User: What chemical problem does this site on a gammaproteobacterial ATPase pose for a nanobody?

Advisor: The surface mixes exposed hydrophobic side chains with hydroxyl groups and charges of both signs. A binder has to cover the oily parts without leaving polar groups buried and unpaired. The structures and outcomes here are all computational estimates, and none has been measured.

User: Here are the sequences, each numbered sequentially along its chain.

Target: MRLIFMGSNTLAEGFALLGFETFPNATLETVENVLSELLKKQSKALVFLEDSLTTGSAFLQARSEATGIIITEIPALNKPDSYKPSVEELVEKVLGSAVL

Starting nanobody: QVQLVESGGGSVQAGGSLRLSCAASGVLSGVKYMGWFRQAPGKQREFVAAIDVRTGDIYYADSVKGRFTITRDNAKNTMYLQMDSLKPEDTAVYYCNAYKKISPFYSEDYWGQGTQVTVSS

Computed backbone of the complex, before any changes:
Amino acid sequence: MRLIFMGSNTLAEGFALLGFETFPNATLETVENVLSELLKKQSKALVFLEDSLTTGSAFLQARSEATGIIITEIPALNKPDSYKPSVEELVEKVLGSAVL
Amino acid sequence: QVQLVESGGGSVQAGGSLRLSCAASGVLSGVKYMGWFRQAPGKQREFVAAIDVRTGDIYYADSVKGRFTITRDNAKNTMYLQMDSLKPEDTAVYYCNAYKKISPFYSEDYWGQGTQVTVSS
Repeated sequence: MRLIFMGSNTLAEGFALLGFETFPNATLETVENVLSELLKKQSKALVFLEDSLTTGSAFLQARSEATGIIITEIPALNKPDSYKPSVEELVEKVLGSAVL
Repeated sequence: QVQLVESGGGSVQAGGSLRLSCAASGVLSGVKYMGWFRQAPGKQREFVAAIDVRTGDIYYADSVKGRFTITRDNAKNTMYLQMDSLKPEDTAVYYCNAYKKISPFYSEDYWGQGTQVTVSS
């Protein structure tokens, strides 16, 4: 099972420390390419995705219940100094305390 | 709650056309995408087409691009799928879908009951 983050560079640094495969400064094209590859290979993955990137054909296909891809949306980082949850807290919130 | 009701399915010969309708009701605030998925017997449900409700951007699966057209009547909260040049491979149950953002961390998909489309050769 692949653990993937796509979003801002700041959040990517945190996810990388937790052992995630990261795509810092991801664009909509980045997301389309990565999700299309996962769908084509029928890969199981947990994908953390900034909510500004929740668009495109591959994202919509990956929302199908049979894909084995779990997408978790994260609010875009607008003010890093005021962002409340740490990356560790975000991961725990979605996966629970026992997974990582 | 979002409620979705499909109509317009049926049988047609290859090369024919059908138009599906999806009426949406309930609490529609927060809906980001409205669209269509389909499921053929023994296959996984697959994406067909969608509209971003806020921007109007439209997405199609490669298998239907150029043959299917999705439209939305904003005033009626009704979405349409015009299906032209139908092929036997298009035979499936077609589901209307709404993707709704409930909170920054939580989204839900809503589904209609499905409508059967059968394309005979």

What does changing the binder's asparagine 97 to tyrosine do?

Advisor: Asn97, in CDR3, has no steady contact with the target. The change is expected to help and is carried forward. Tyr97 lies against the target's Arg63, probably because a ring offers that long side chain a broad surface.

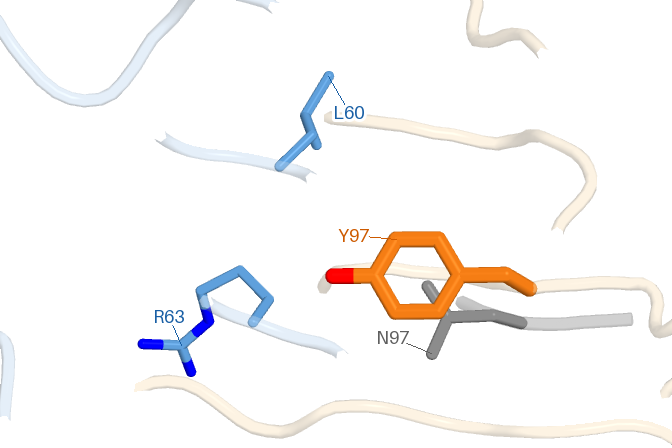
Asparagine 97 to tyrosine near Leu60 and Arg63, with the old side chain gray, the new one orange and target residues blue. Each close-up shows one of several predicted models, with close polar atoms joined by dashes; the discussion ignores those that don't recur across predictions.

User: What about tyrosine 59 to alanine with lysine 101 to tyrosine?

Advisor: In CDR2, Tyr59 hydrogen-bonds to the target's Thr55 and covers Gly56 and Leu60. In CDR3, Lys101 forms a salt bridge with Glu73. The pair is predicted to destabilize the complex severely and is dropped. No reliable pose emerges, so lost packing and lost charge are both plausible causes.

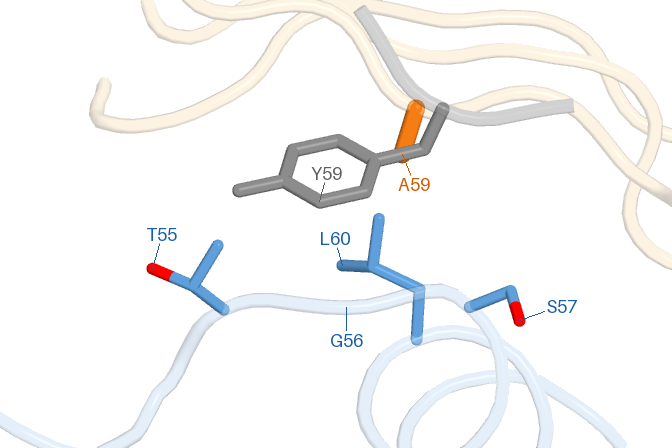
Tyrosine 59 to alanine, with the target's Thr55, Gly56, Ser57 and Leu60.

User: Suppose we change tyrosine 33 to histidine, aspartate 52 to glutamate and tyrosine 59 to valine.

Advisor: Tyr33, in CDR1, hydrogen-bonds to the target's Thr54 backbone and Thr55, and touches Phe59 and Leu60. Asp52, in CDR2, has no steady partner, and Tyr59 sits as before. The trio outperforms the best design so far in silico and replaces it. His33 keeps the backbone bond, Glu52 grazes Thr55, and Val59 rests on Gly56 and Ser57. Smaller residues at 33 and 59 may seat better, though no single change can be credited.

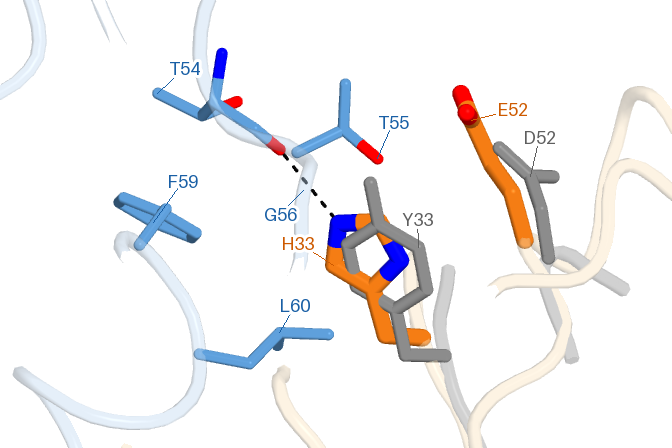
Tyrosine 33 to histidine and aspartate 52 to glutamate, with the target's Thr54, Thr55 and Leu60.

User: And histidine 33 to phenylalanine with glutamate 108 to arginine?

Advisor: Besides its backbone bond, His33 touches the target's Thr55 and Leu60, while Glu108 in CDR3 only brushes Arg63. The prediction is essentially unchanged, so neither is kept. Phe33 loses the bond but covers Thr54, Thr55 and Leu60, which may compensate. Arg108 finds no steady partner.

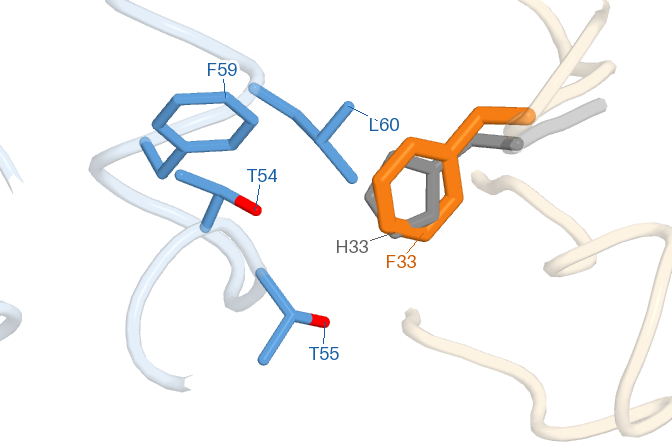
Histidine 33 to phenylalanine, with the target's Thr54, Thr55 and Leu60.

User: How about tyrosine 97 to asparagine, tyrosine 99 to isoleucine and proline 104 to isoleucine?

Advisor: All are in CDR3. Tyr97 now lightly touches the target's Leu60 and Arg63, Tyr99 lies against Phe59 and Arg63 and hydrogen-bonds to Glu73, and Pro104 meets Pro75. The set is expected to hurt and is discarded. Ile104 still meets Pro75, but Asn97 loses contact and Ile99 retains only Arg63, suggesting too little coverage of the helix.

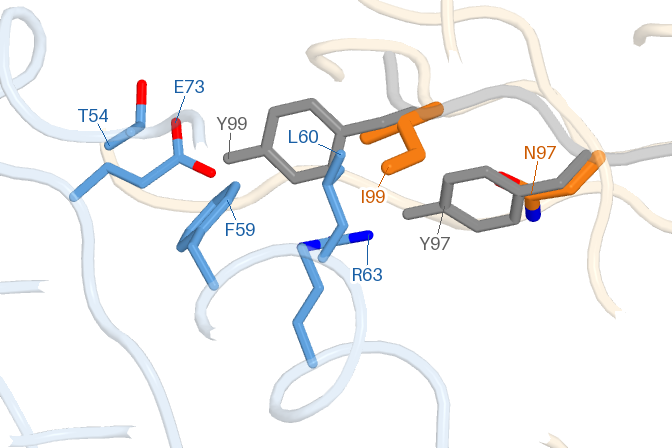
Tyrosine 99 to isoleucine and tyrosine 97 to asparagine, with the target's Phe59, Arg63 and Glu73.

User: What happens with lysine 32 to glutamate, serine 107 to methionine and aspartate 109 to glycine?

Advisor: Lys32, in CDR1, hydrogen-bonds to the target's Thr54 and the Asp51 backbone. In CDR3, Ser107 bonds to Glu73 and Asp109 pairs with Arg63. This combination underperforms badly in silico and is rejected. The model finds no dependable pose, perhaps because it removes polar partners while putting an acid near Asp51.

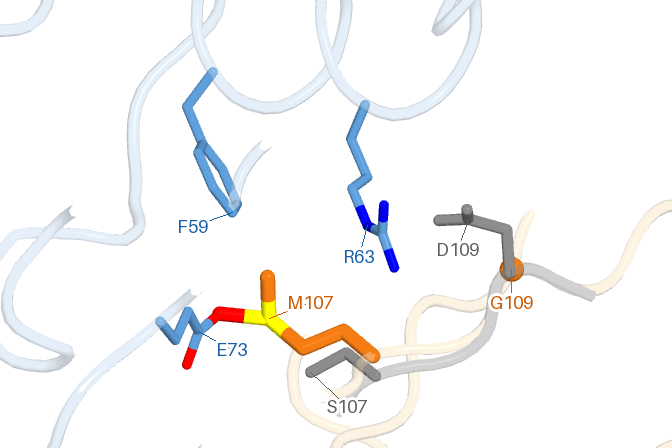
Serine 107 to methionine and aspartate 109 to glycine, with the target's Arg63 and Glu73.

User: Take histidine 33 to tyrosine, valine 59 to tyrosine and phenylalanine 105 to isoleucine.

Advisor: His33 and Val59 contact the target's Thr54 to Leu60 stretch, and Phe105 in CDR3 covers Pro75, Leu90 and Lys93. A large destabilization is predicted, so the best design so far stands. The tyrosines recover much of their original contact, but Ile105 leaves its patch and only skims Thr72 and Glu73. Either the added bulk or that departure could be responsible.

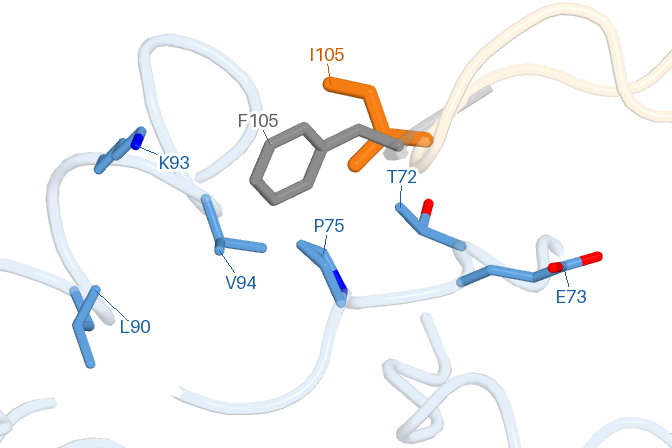
Phenylalanine 105 to isoleucine, with the target's Thr72, Glu73, Pro75, Leu90 and Lys93.

User: What does serine 107 to glutamate do alone?

Advisor: Ser107 hydrogen-bonds to the target's Glu73. The change is expected to hurt and is not kept. Glu107 reaches the Glu73 backbone, but brings two negative charges together, which likely outweighs that bond. The binder's Pro104 also loses Pro75.

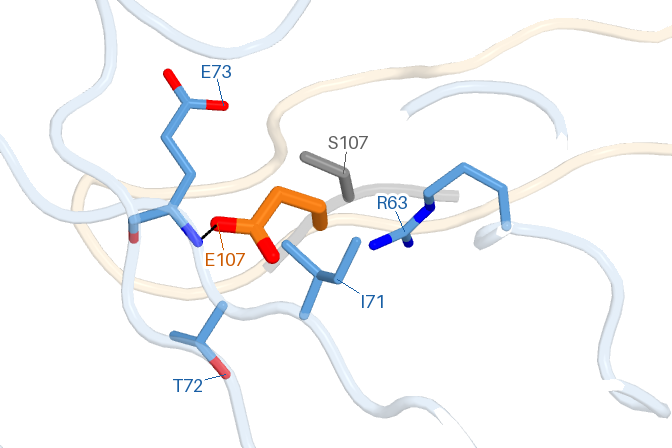
Serine 107 to glutamate, with the target's Arg63 and Glu73.

User: And tyrosine 99 to alanine with proline 104 to aspartate?

Advisor: Tyr99 spans the target's Phe59, Arg63 and Glu73, and Pro104 rests on Pro75. In silico the pair underperforms by a wide margin and is dropped. Ala99 scarcely reaches Arg63, while Asp104 sets a charge against nonpolar Pro75. Both could be costly.

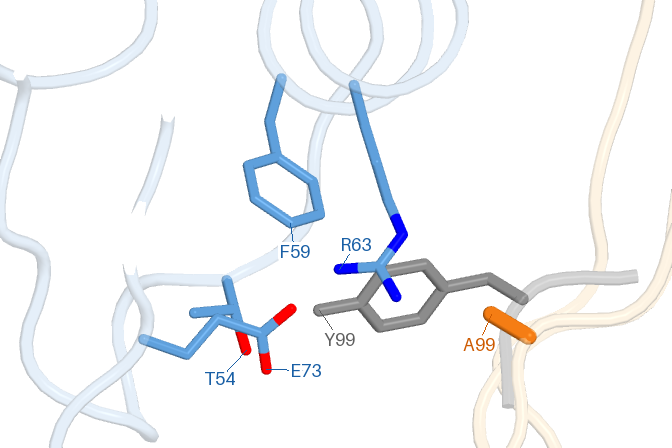
Tyrosine 99 to alanine, with the target's Phe59, Arg63 and Glu73.

User: What about just tyrosine 99 to leucine?

Advisor: Tyr99 has those same partners, including its hydrogen bond to the target's Glu73. The predicted result is about level, and tyrosine stays. Leu99 holds only Phe59, suggesting that the bond is dispensable when that ring remains covered.

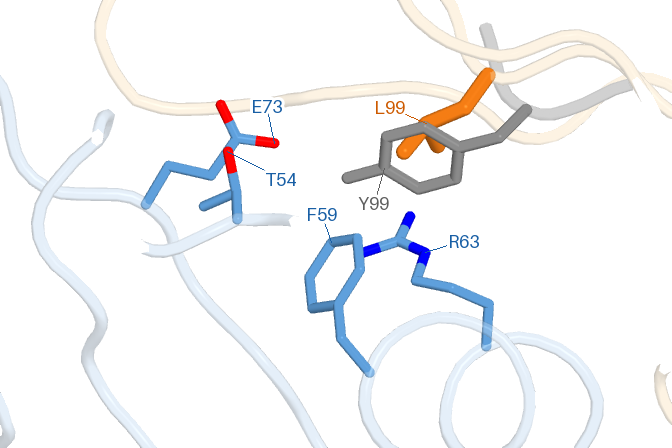
Tyrosine 99 to leucine, with the target's Phe59, Arg63 and Glu73.

User: How do tyrosine 99 to histidine and serine 107 to threonine fare?

Advisor: Both old residues hydrogen-bond to the target's Glu73, with Tyr99 also against Phe59 and Arg63. The pair is predicted to stabilize the complex and becomes the best design so far. His99 retains all those contacts, and both new residues pack against Glu73. The binder's Lys101 now pairs with Asp51 instead, and Lys32 bridges Asp51 and Glu73. A snugger fit may explain the gain, which belongs to the changes jointly.

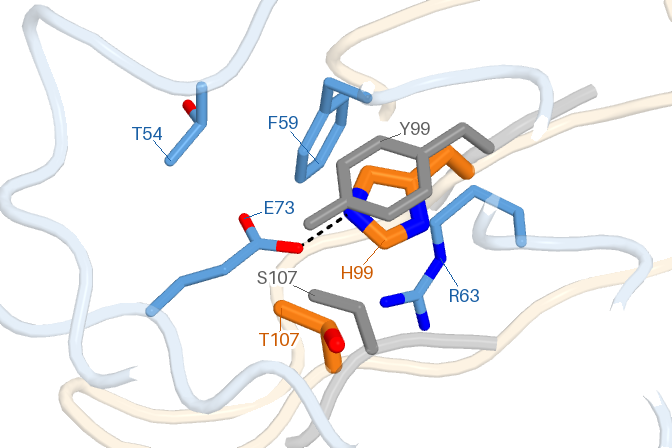
Tyrosine 99 to histidine and serine 107 to threonine, with the target's Phe59, Arg63 and Glu73.

User: Consider isoleucine 58 to threonine with lysine 101 to arginine.

Advisor: Ile58, in CDR2, has no steady contact, and Lys101 pairs with the target's Asp51. No real difference is expected, so neither is adopted. Thr58 stays uninvolved. Arg101 keeps the salt bridge and also reaches Glu73 and Pro75, so extra contacts need not bring a gain.

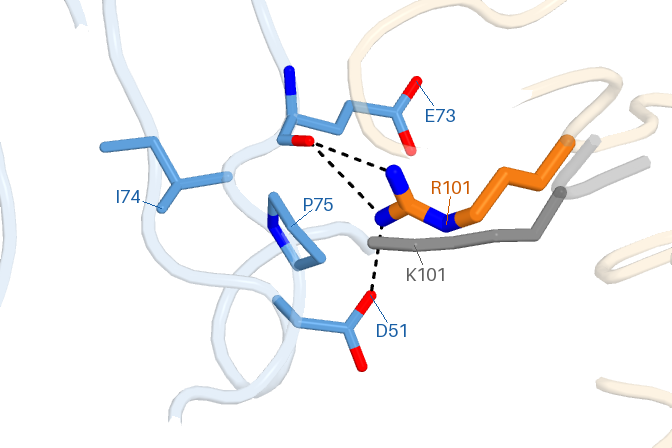
Lysine 101 to arginine, with the target's Asp51, Glu73 and Pro75.

User: And tyrosine 97 to histidine?

Advisor: Tyr97 lies against the target's Arg63. The two designs perform alike in silico, and tyrosine remains. His97 makes the same contact, so either ring seems sufficient.

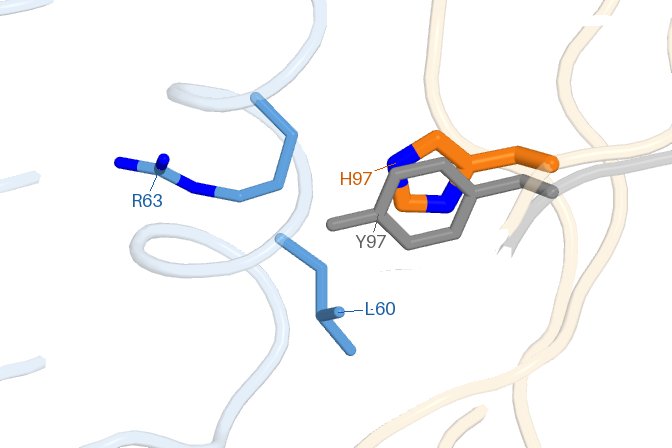
Tyrosine 97 to histidine, with the target's Leu60 and Arg63.

User: What about valine 59 to tyrosine with tyrosine 97 to asparagine?

Advisor: Val59 now touches the target's Gly56, Ser57 and Leu60, and Tyr97 covers Arg63. Restoring these starting residues is expected to hurt, so the pair is dropped. Tyr59 bonds to Thr55 and Asn97 to Arg63, but the binder's framework residues Phe37 and Phe47 lose Leu60 and Ser57, respectively. The new bonds apparently do not repay the lost packing.

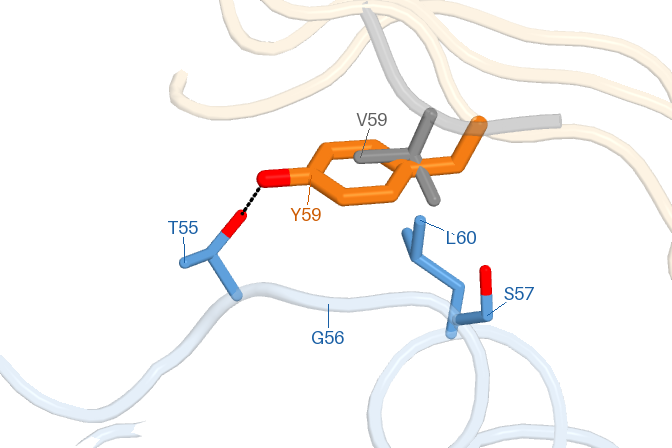
Valine 59 to tyrosine, with the target's Thr55, Gly56, Ser57 and Leu60.

User: What does phenylalanine 105 to isoleucine do by itself?

Advisor: Phe105 here covers the target's Ile74, Pro75 and Leu90. Predicted stability hardly moves, and phenylalanine stays. Ile105 settles on Leu90 and Lys93, so a ring appears unnecessary in this design. That casts some suspicion on the tyrosines in its earlier round, although the surrounding residues differed.

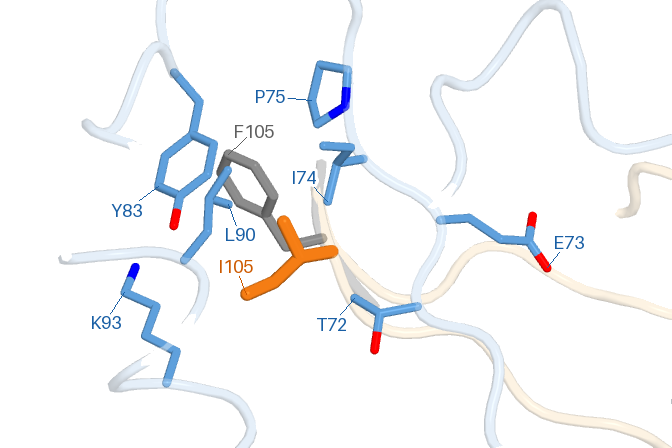
Phenylalanine 105 to isoleucine, with the target's Ile74, Pro75, Leu90 and Lys93.

User: And lysine 32 to tyrosine, valine 59 to leucine and aspartate 109 to glutamine?

Advisor: Lys32 forms salt bridges with the target's Asp51 and Glu73, Val59 touches Gly56, Ser57 and Leu60, and Asp109 pairs with Arg63. The set is predicted to destabilize the complex greatly and is rejected. Tyr32 and Gln109 offer hydrogen bonds in place of salt bridges, and Leu59 touches only Gly56. Lost charge pairing is a likely contributor, though it is not isolated.

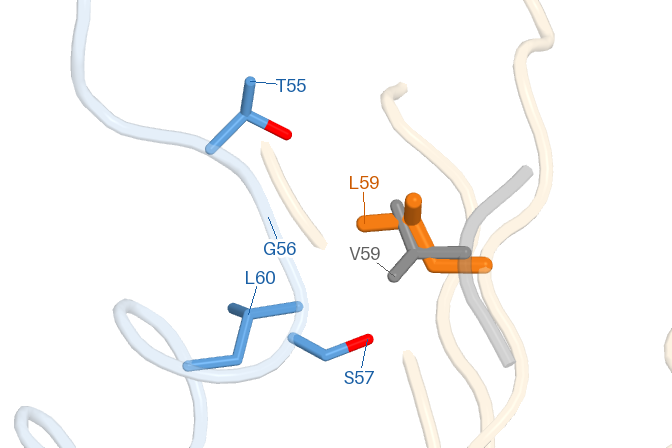
Valine 59 to leucine, with the target's Gly56, Ser57 and Leu60.

User: Which design comes out best overall?

Advisor: The one carrying His33, Glu52, Val59, Tyr97, His99 and Thr107. It far outperforms the start in silico, with a confidently predicted interface.

Final sequence: QVQLVESGGGSVQAGGSLRLSCAASGVLSGVKHMGWFRQAPGKQREFVAAIEVRTGDIVYADSVKGRFTITRDNAKNTMYLQMDSLKPEDTAVYYCYAHKKISPFYTEDYWGQGTQVTVSS

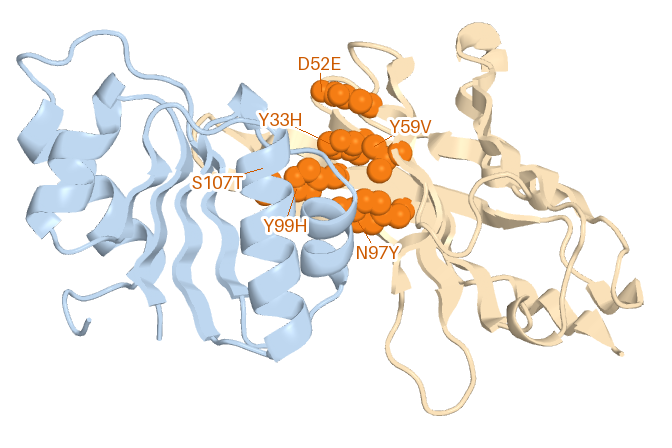
The whole final complex, with the target pale blue, the binder pale orange and side chains that differ from the start as orange spheres.

User: So what does this target want from a binder?

Advisor: The predictions favor close coverage of its helix around Phe59, Leu60 and Arg63. The binder's Phe37, Phe47 and Ala50 surround Leu60, joined by His33 and a compact Val59. Position 97 suits a ring against Arg63. At 99, histidine paired with Thr107 does best, and leucine matches tyrosine. Position 105 accepts phenylalanine or isoleucine near Leu90.

They also favor complementary charges: binder Lys32 and a basic residue at 101 facing the target's Asp51 and Glu73, and binder Asp109 facing Arg63. Avoid an acid at 107. Be wary of removing those charges, shrinking 99 to alanine or enlarging 59, though these warnings rest on combined changes.